Reading a minibinder's interface with UbiX

An arginine stands beside a patch of oily side chains on the flavin prenyltransferase UbiX from Nitrospinota, placing a positive charge in a largely nonpolar site. The designs here are variants of a 67-residue, two-helix minibinder that lies across that site.

Target sequence: MKRFILAITGASGVCYAQRLFDYLQPRAELHVIVSERGMELLNIELGLNSSYFARENVTVHKNTKMNSSIASGSFPVDGMVIVPASMGTIGRIASGISGTLIERSSDVALKEKNKLIVVPRETPLSTIHLKNLLALDQAGAIIMPASPGFYQKSVTVDTLVDFVVARILDRLGVKHDVLPPYKP

Starting binder sequence: GGMTEEEREAWEEFLIDLDQFFEDMYKDLLDAIRSFPKYADPDDALQKYQEKYENRMQEIVEKNESR

Predicted complex (target, then binder):
């Protein structure tokens, strides 16, 4: 069974994280880290709280607990995804800051050359954001943007989320059958 | 009921449009990131990227809704 880290930070679009979590949870050993702002957005956008992640094969880590297993390169993982990735989180990682577990785990992934997929959702992007994204790209991270916006029709939103989740799964090396549902 | 052949074809066309959209959006953002030091006006390039893909997504959605 593959082992993945799923980090949820404070950017709009936590629905990508929910859908990715729902797919991986029965299929992988998941280590979930949710930033304080990420949890606020899960509640605001989706009505979720931390109990959503209390599942078999899932370990939820506090973002402040720096002695967690996933803070060590001796705890191998098959990949890490930051979805959504706030530009603040991206900037701190790009600068080598490791003050939170998300930042530390990202640093470990880069140092160990594990897959690190970063899913930014920021509108508009600034020149500072470009510099930070370039630094992560040069360090070996996979920059995978989410959709630039959401639309009101529910089937369209679900289809867009599924396409992004499918591309994340492809980059993790997870064989999958995620297909957008047909709406009759 | 099941899908008619025309409905199946329309749905497949929509999925193809979306797949191409994400492929192009991903590649264009990576190009902007990797070419950043060469841009004369990086903020202008970013604004054009965003407007392009917001408009294109709206067109894809409207096309699907008209089927």
């Amino acid at each position: 069974m593959k082992r993945f880290i799923l980090a949820i930070t404070g950017a709009s679009g936590v629905c990508y994280a929910q859908r990715l979590f729902d797919y991986l949870q029965p299929r992988a050993e998941l280590h979930v880290i949710v930033s304080e702002r990420g949890m606020e957005l899960l509640n605001i956008e989706l009505g979720l709280n931390s109990s959503y992640f209390a599942r078999e094969n899932v370990t939820v880590h506090k973002n402040t607990k720096m002695n967690s297993s996933i803070a060590s390169g001796s705890f191998p993982v098959d990949g890490m995804v930051i979805v959504p990735a706030s530009m603040g989180t991206i900037g701190r990682i790009a600068s080598g800051i490791s003050g939170t577990l998300i930042e530390r785990s990202s640093d470990v992934a880069l140092k160990e050359k594990n897959k690190l997929i970063v899913v930014p959702r920021e509108t508009p992007l600034s020149t500072i954001h470009l510099k930070n994204l370039l630094a992560l790209d040069q360090a070996g991270a996979i920059i995978m943007p989410a959709s630039p916006g959401f639309y009101q029709k529910s089937v369209t939103v679900d289809t867009l989320v599924d396409f992004v989740v499918a591309r994340i799964l492809d980059r993790l090396g997870v064989k999958h059958d995620v297909l957008p549902p047909y709406k009759p | 009921g099941g899908m008619t052949e025309e409905e199946r074809e329309a749905w497949e066309e929509f999925l193809i449009d979306l797949d191409q959209f994400f492929e192009d959006m991903y590649k264009d953002l990576l190009d902007a990131i990797r070419s950043f030091p060469k841009y004369a006006d990086p903020d202008d390039a970013l604004q054009k990227y965003q407007e392009k893909y917001e408009n294109r997504m709206q067109e894809i959605v409207e096309k699907n809704e008209s089927r």

The arginine is the target's R167, and the patch includes L160, F163 and V164. Each design mutates the running best and is compared with it. All structures and binding outcomes are computed predictions, not measurements.

Q: The binder's L18, in the first helix, rests against the target's T159, L160 and F163. Does predicted binding rise after L18→R?

A: No, it is predicted to fall, and the start remains the running best. The variant has no reliable placement on the target. A charged side chain probably fits poorly among these mostly nonpolar neighbours.

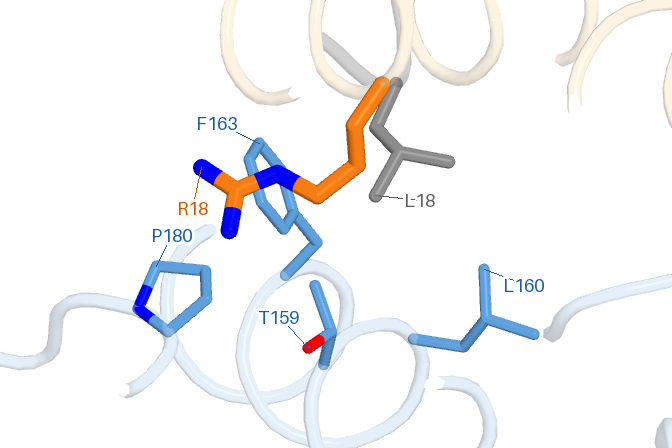
L18→R overlaid on the earlier pose, with the old side chain gray, the new one orange, and target residues T159, L160, F163 and P180 blue. Throughout, dashed lines are the polar contacts of just the one model drawn; the text goes by what most predictions agree on, which may be fewer bonds.

Q: In the same helix, L15 touches the target's F163 and P180, while L29 touches its P145. What do L15→Y and L29→A together do to predicted affinity?

A: They reduce it in the model, and neither is kept. The pose is uncertain. Tyrosine may crowd its neighbours, or alanine may leave a gap over P145, but the two effects cannot be separated.

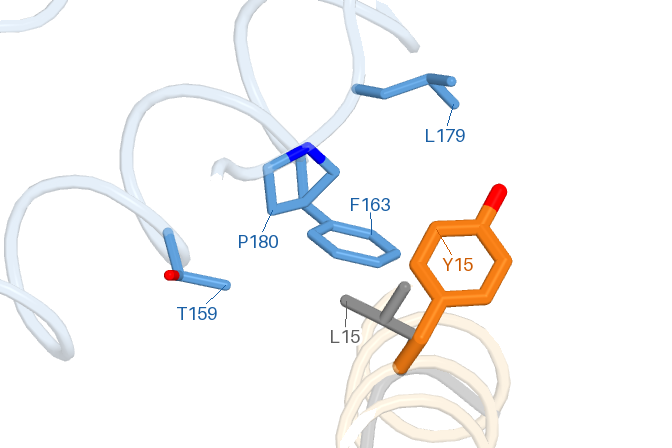
L15→Y overlaid on the earlier pose, near target residues T159, F163, L179 and P180.

Q: The binder's Y26, also in the first helix, lies against the target's I143, M144 and P145. Is the Y26→E variant predicted to bind more strongly?

A: Yes, the predicted gain is large, and this design becomes the running best. E26 still touches P145 and forms salt bridges with the target's R167 and R171. Pairing a negative carboxylate with these arginines is the likely benefit. Elsewhere, the binder's E65 gains a hydrogen bond to the target's T156, while the binder's W11, L15 and D19 give up some contacts.

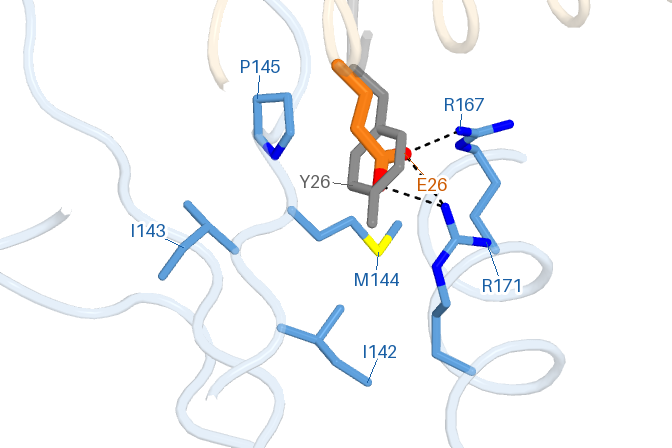
Y26→E with target residues I143, M144, P145, R167 and R171.

Q: Near the end of the first helix, F36 meets the target's L130 and K131. Does F36→L strengthen modelled binding?

A: No, modelled binding gets much weaker, so F36 stays. Leucine reaches the same residues, but contacts vanish between the binder's D19, I33 and Q50 and the target's F163, I143 and T123, respectively. A broad, flat ring may seat the binder in a way that a branched side chain cannot.

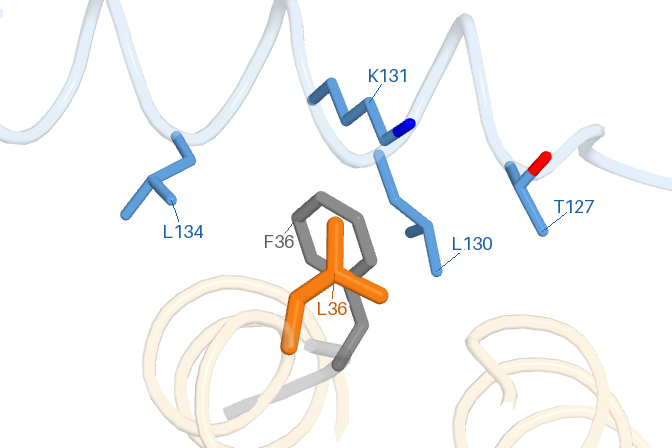
F36→L with target residues T127, L130, K131 and L134.

Q: The binder's E26 touches the target's P145 and pairs with R167 and R171, while the binder's R34 forms a salt bridge with the target's D137. How are E26→D and R34→Y together expected to affect complex formation?

A: It is predicted to be strongly disfavoured, and both mutations are dropped. No dependable pose emerges. Aspartate keeps the charge but may be too short to reach the arginines, and tyrosine cannot replace the salt bridge to D137. Either or both could be responsible.

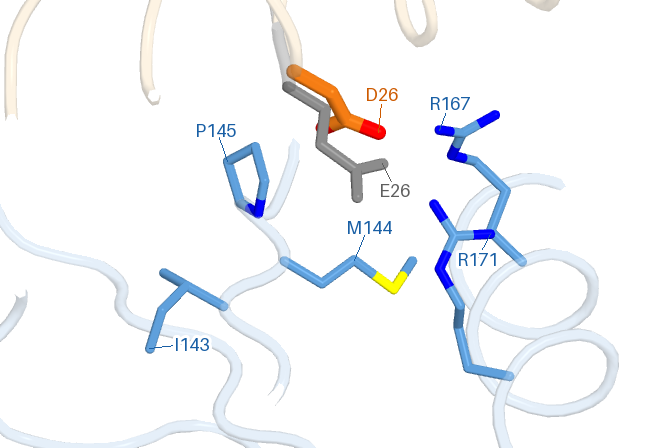
E26→D overlaid on the earlier pose, near target residues P145, R167 and R171.

Q: Does predicted binding rise after F36→D, which replaces the binder's ring against the target's L130 and K131?

A: No, it is predicted to fall sharply, and the running best is unchanged. D36 makes no consistent contact with the target, and the binder's Q50 loses touch with the target's T123. Despite the nearby lysine, a short acid seems a poor substitute for a ring covering nonpolar surface.

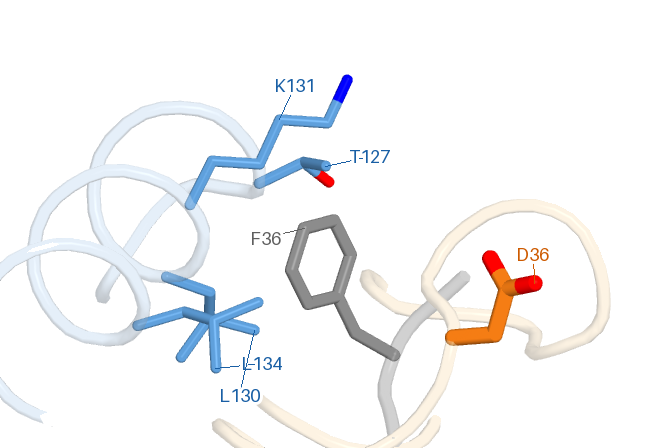
F36→D with target residues T127, L130, K131 and L134.

Q: On the binder's second helix, M57 sits against the target's P148, F150 and L160. What does M57→L do to predicted affinity?

A: Predicted affinity is about the same, and M57 is retained. Leucine keeps P148 and L160 but misses F150, and the binder's E65 loses its hydrogen bond to the target's T156. Either medium-sized hydrophobic side chain appears to serve here.

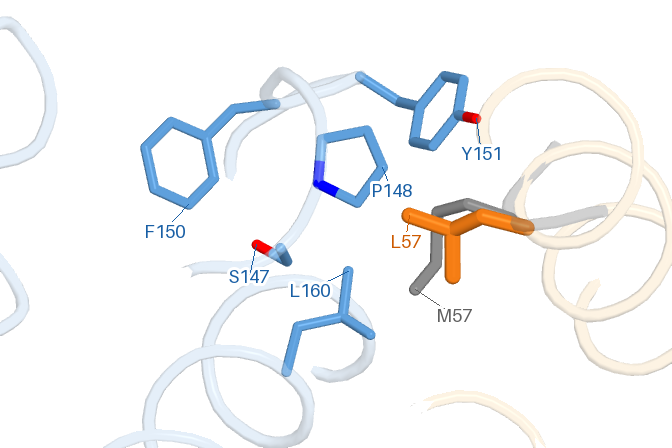
M57→L with target residues P148, F150, Y151 and L160.

Q: The binder's R34 pairs with the negative charge of the target's D137. Is the R34→N variant predicted to bind more strongly?

A: No, it is predicted to bind far more weakly, so R34 stays. N34 only grazes the target's L134 and D137, and the binder's Q50 and E65 lose their respective contacts with the target's T123 and T156. Asparagine is both shorter and neutral, which suggests that arginine's reach and charge matter.

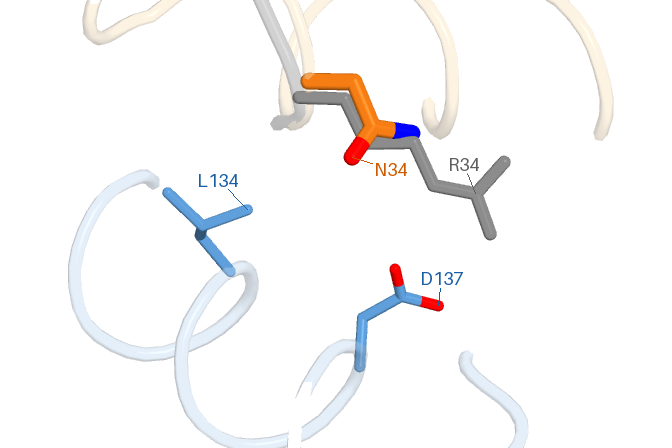
R34→N with target residues L134 and D137.

Q: Midway along the first helix, F22 nestles among the target's S147, F163, V164 and R167. Does F22→D strengthen computed binding?

A: No, computed binding gets much weaker, and F22 is kept. The variant cannot be placed with confidence. Although R167 is close, aspartate probably leaves a hollow in the hydrophobic patch and pays a price for burying its charge.

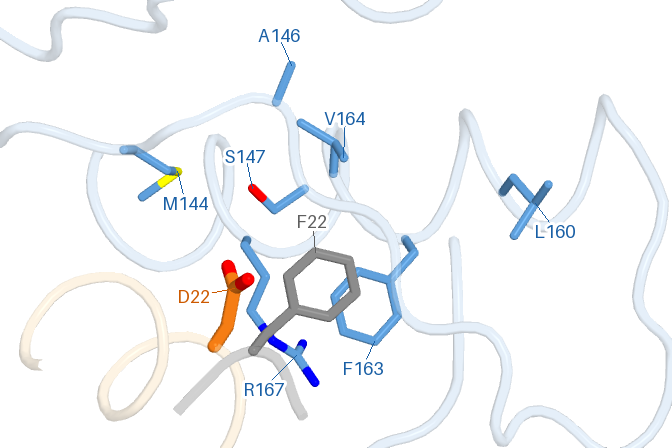
F22→D with target residues S147, L160, F163, V164 and R167.

Q: The binder's L29 leans on P145, in a loop of the target. What is the expected effect of L29→Y on complex formation?

A: Complex formation is predicted to be heavily disfavoured, so leucine remains. Without a trustworthy pose, there are no new contacts to read. One possibility is that the space beside P145 is too tight for tyrosine's rigid ring and hydroxyl.

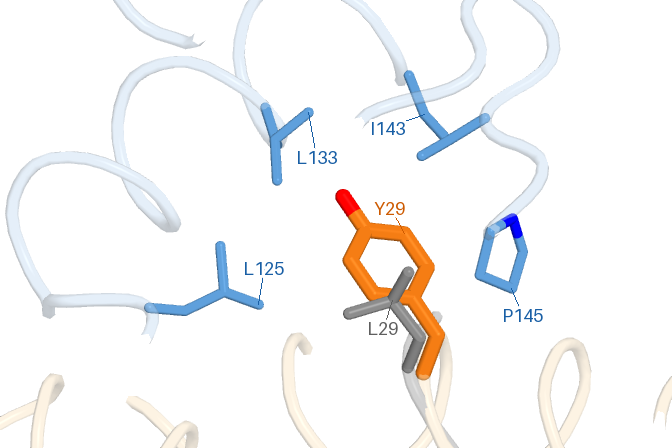
L29→Y overlaid on the earlier pose, near target residues L125, L133, I143 and P145.

Q: In the first helix, L18 contacts the target's L160 and F163, and A32 just brushes its L130. Does predicted binding rise after L18→I and A32→Y?

A: No, it is predicted to fall, and the pair is set aside. I18 keeps the same partners, and Y32 still only skims L130, although the binder's I33 loses the target's I143. These small differences do not clearly explain the result or show which mutation causes it.

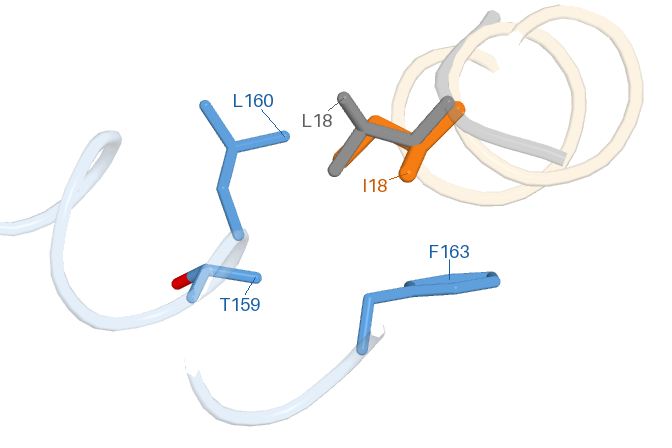
L18→I with target residues T159, L160 and F163.

Q: The binder's A32 hardly reaches the target's L130, and N64, late in the second helix, hydrogen-bonds to the target's T156. What do A32→L and N64→Y do to predicted affinity?

A: They raise it in the model, and both join Y26→E in the running best. L32 now sits against L130, and Y64 rests on T156. The binder's Q50 trades its contact with the target's T123 for a hydrogen bond to the backbone of L125. Added nonpolar contact plausibly helps, but neither mutation can take the credit alone.

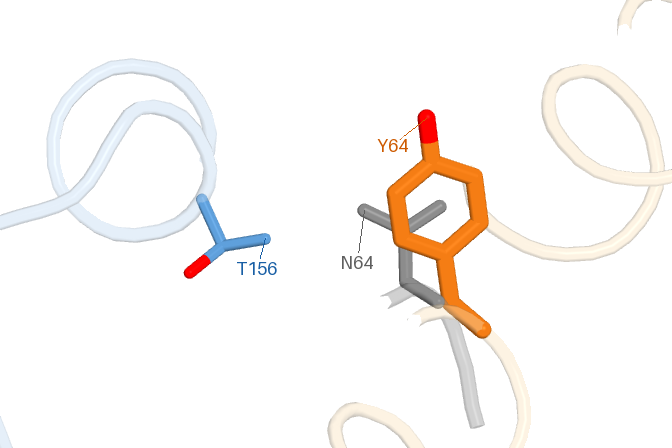
N64→Y with target residue T156.

Q: Early in the second helix, L46 presses against the target's L125, S126 and L130. Is the L46→A variant predicted to bind more strongly?

A: Yes, it is predicted to bind more strongly and becomes the running best. A46 touches only L125, and Q50 loses its hydrogen bond there. However, the target's T127 now meets the binder's F36 and hydrogen-bonds to the binder's D43 through both backbone and side chain. The smaller residue may let this end of the binder settle closer.

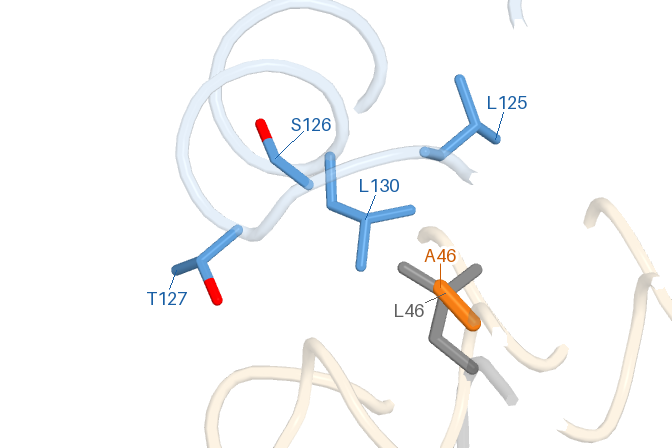
L46→A with target residues L125, S126, T127 and L130.

Q: The binder's F36 now contacts the target's T127, L130, K131 and L134. Does F36→H strengthen modelled binding?

A: No, modelled binding stays about the same, and phenylalanine is retained. H36 keeps L130 and L134. Histidine shares the flat aromatic shape that leucine and aspartate lack, which may be why it is tolerated, though those were tested in an earlier running best.

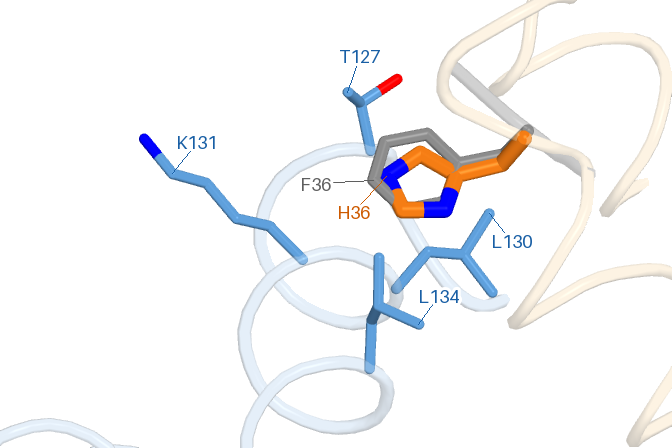
F36→H with target residues T127, L130, K131 and L134.

Q: On the second helix, M57 touches the target's P148 and L160, and E65 now hydrogen-bonds to its S154. How are M57→L and E65→L expected to affect complex formation?

A: They are predicted to leave it essentially unaffected, and neither is carried forward. L57 keeps both partners, L65 lies against the target's K153 and V155, and the binder's Y64 loses the target's T156. The new contacts may roughly offset those lost.

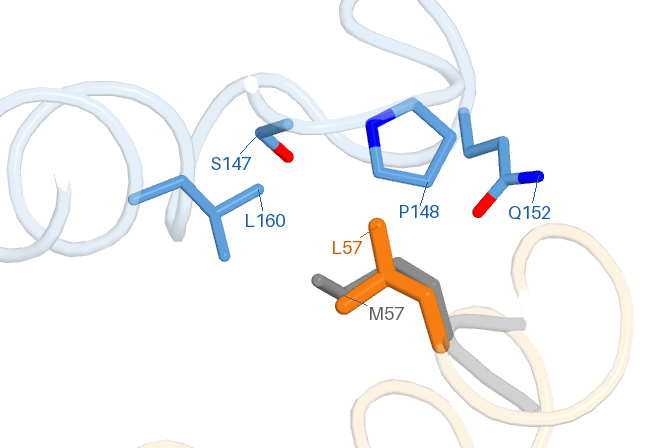
M57→L with target residues S147, P148, Q152 and L160.

The best design overall carries Y26→E, A32→L, L46→A and N64→Y. It is predicted to bind far better than the start, and its interface is modelled with confidence.

Final binder sequence: GGMTEEEREAWEEFLIDLDQFFEDMEKDLLDLIRSFPKYADPDDAAQKYQEKYENRMQEIVEKYESR

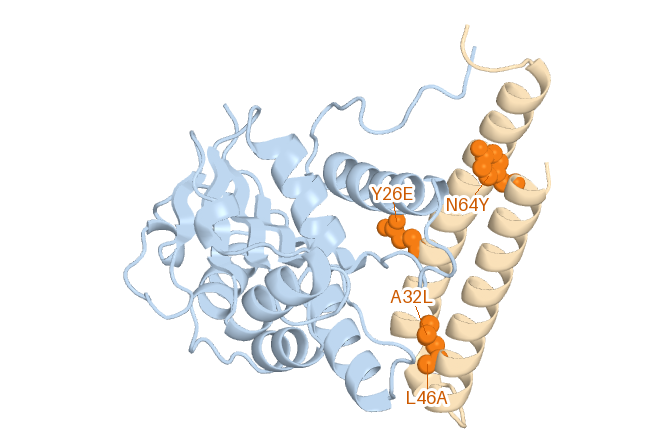
The whole final complex, with the target pale blue, the binder pale orange, and side chains that differ from the start as orange spheres.

For this target, the predictions favour a hydrophobic face on the binder's first helix, with L18 and F22 against the target's L160 and F163 patch, L29 over its P145, and a flat ring at position 36 beside its L130. They also favour long, complementary charged side chains: glutamate at binder position 26 for the target's R167 and R171, and arginine at position 34 for its D137.

On the binder's second helix, the predictions prefer a small alanine to leucine at 46 and accept methionine or leucine at 57. Tyrosine at 64 is favoured as a pair with leucine at 32. They argue against arginine at 18, aspartate at 22 or 36, leucine at 36, a bulky tyrosine at 29, and losing the positive charge at 34.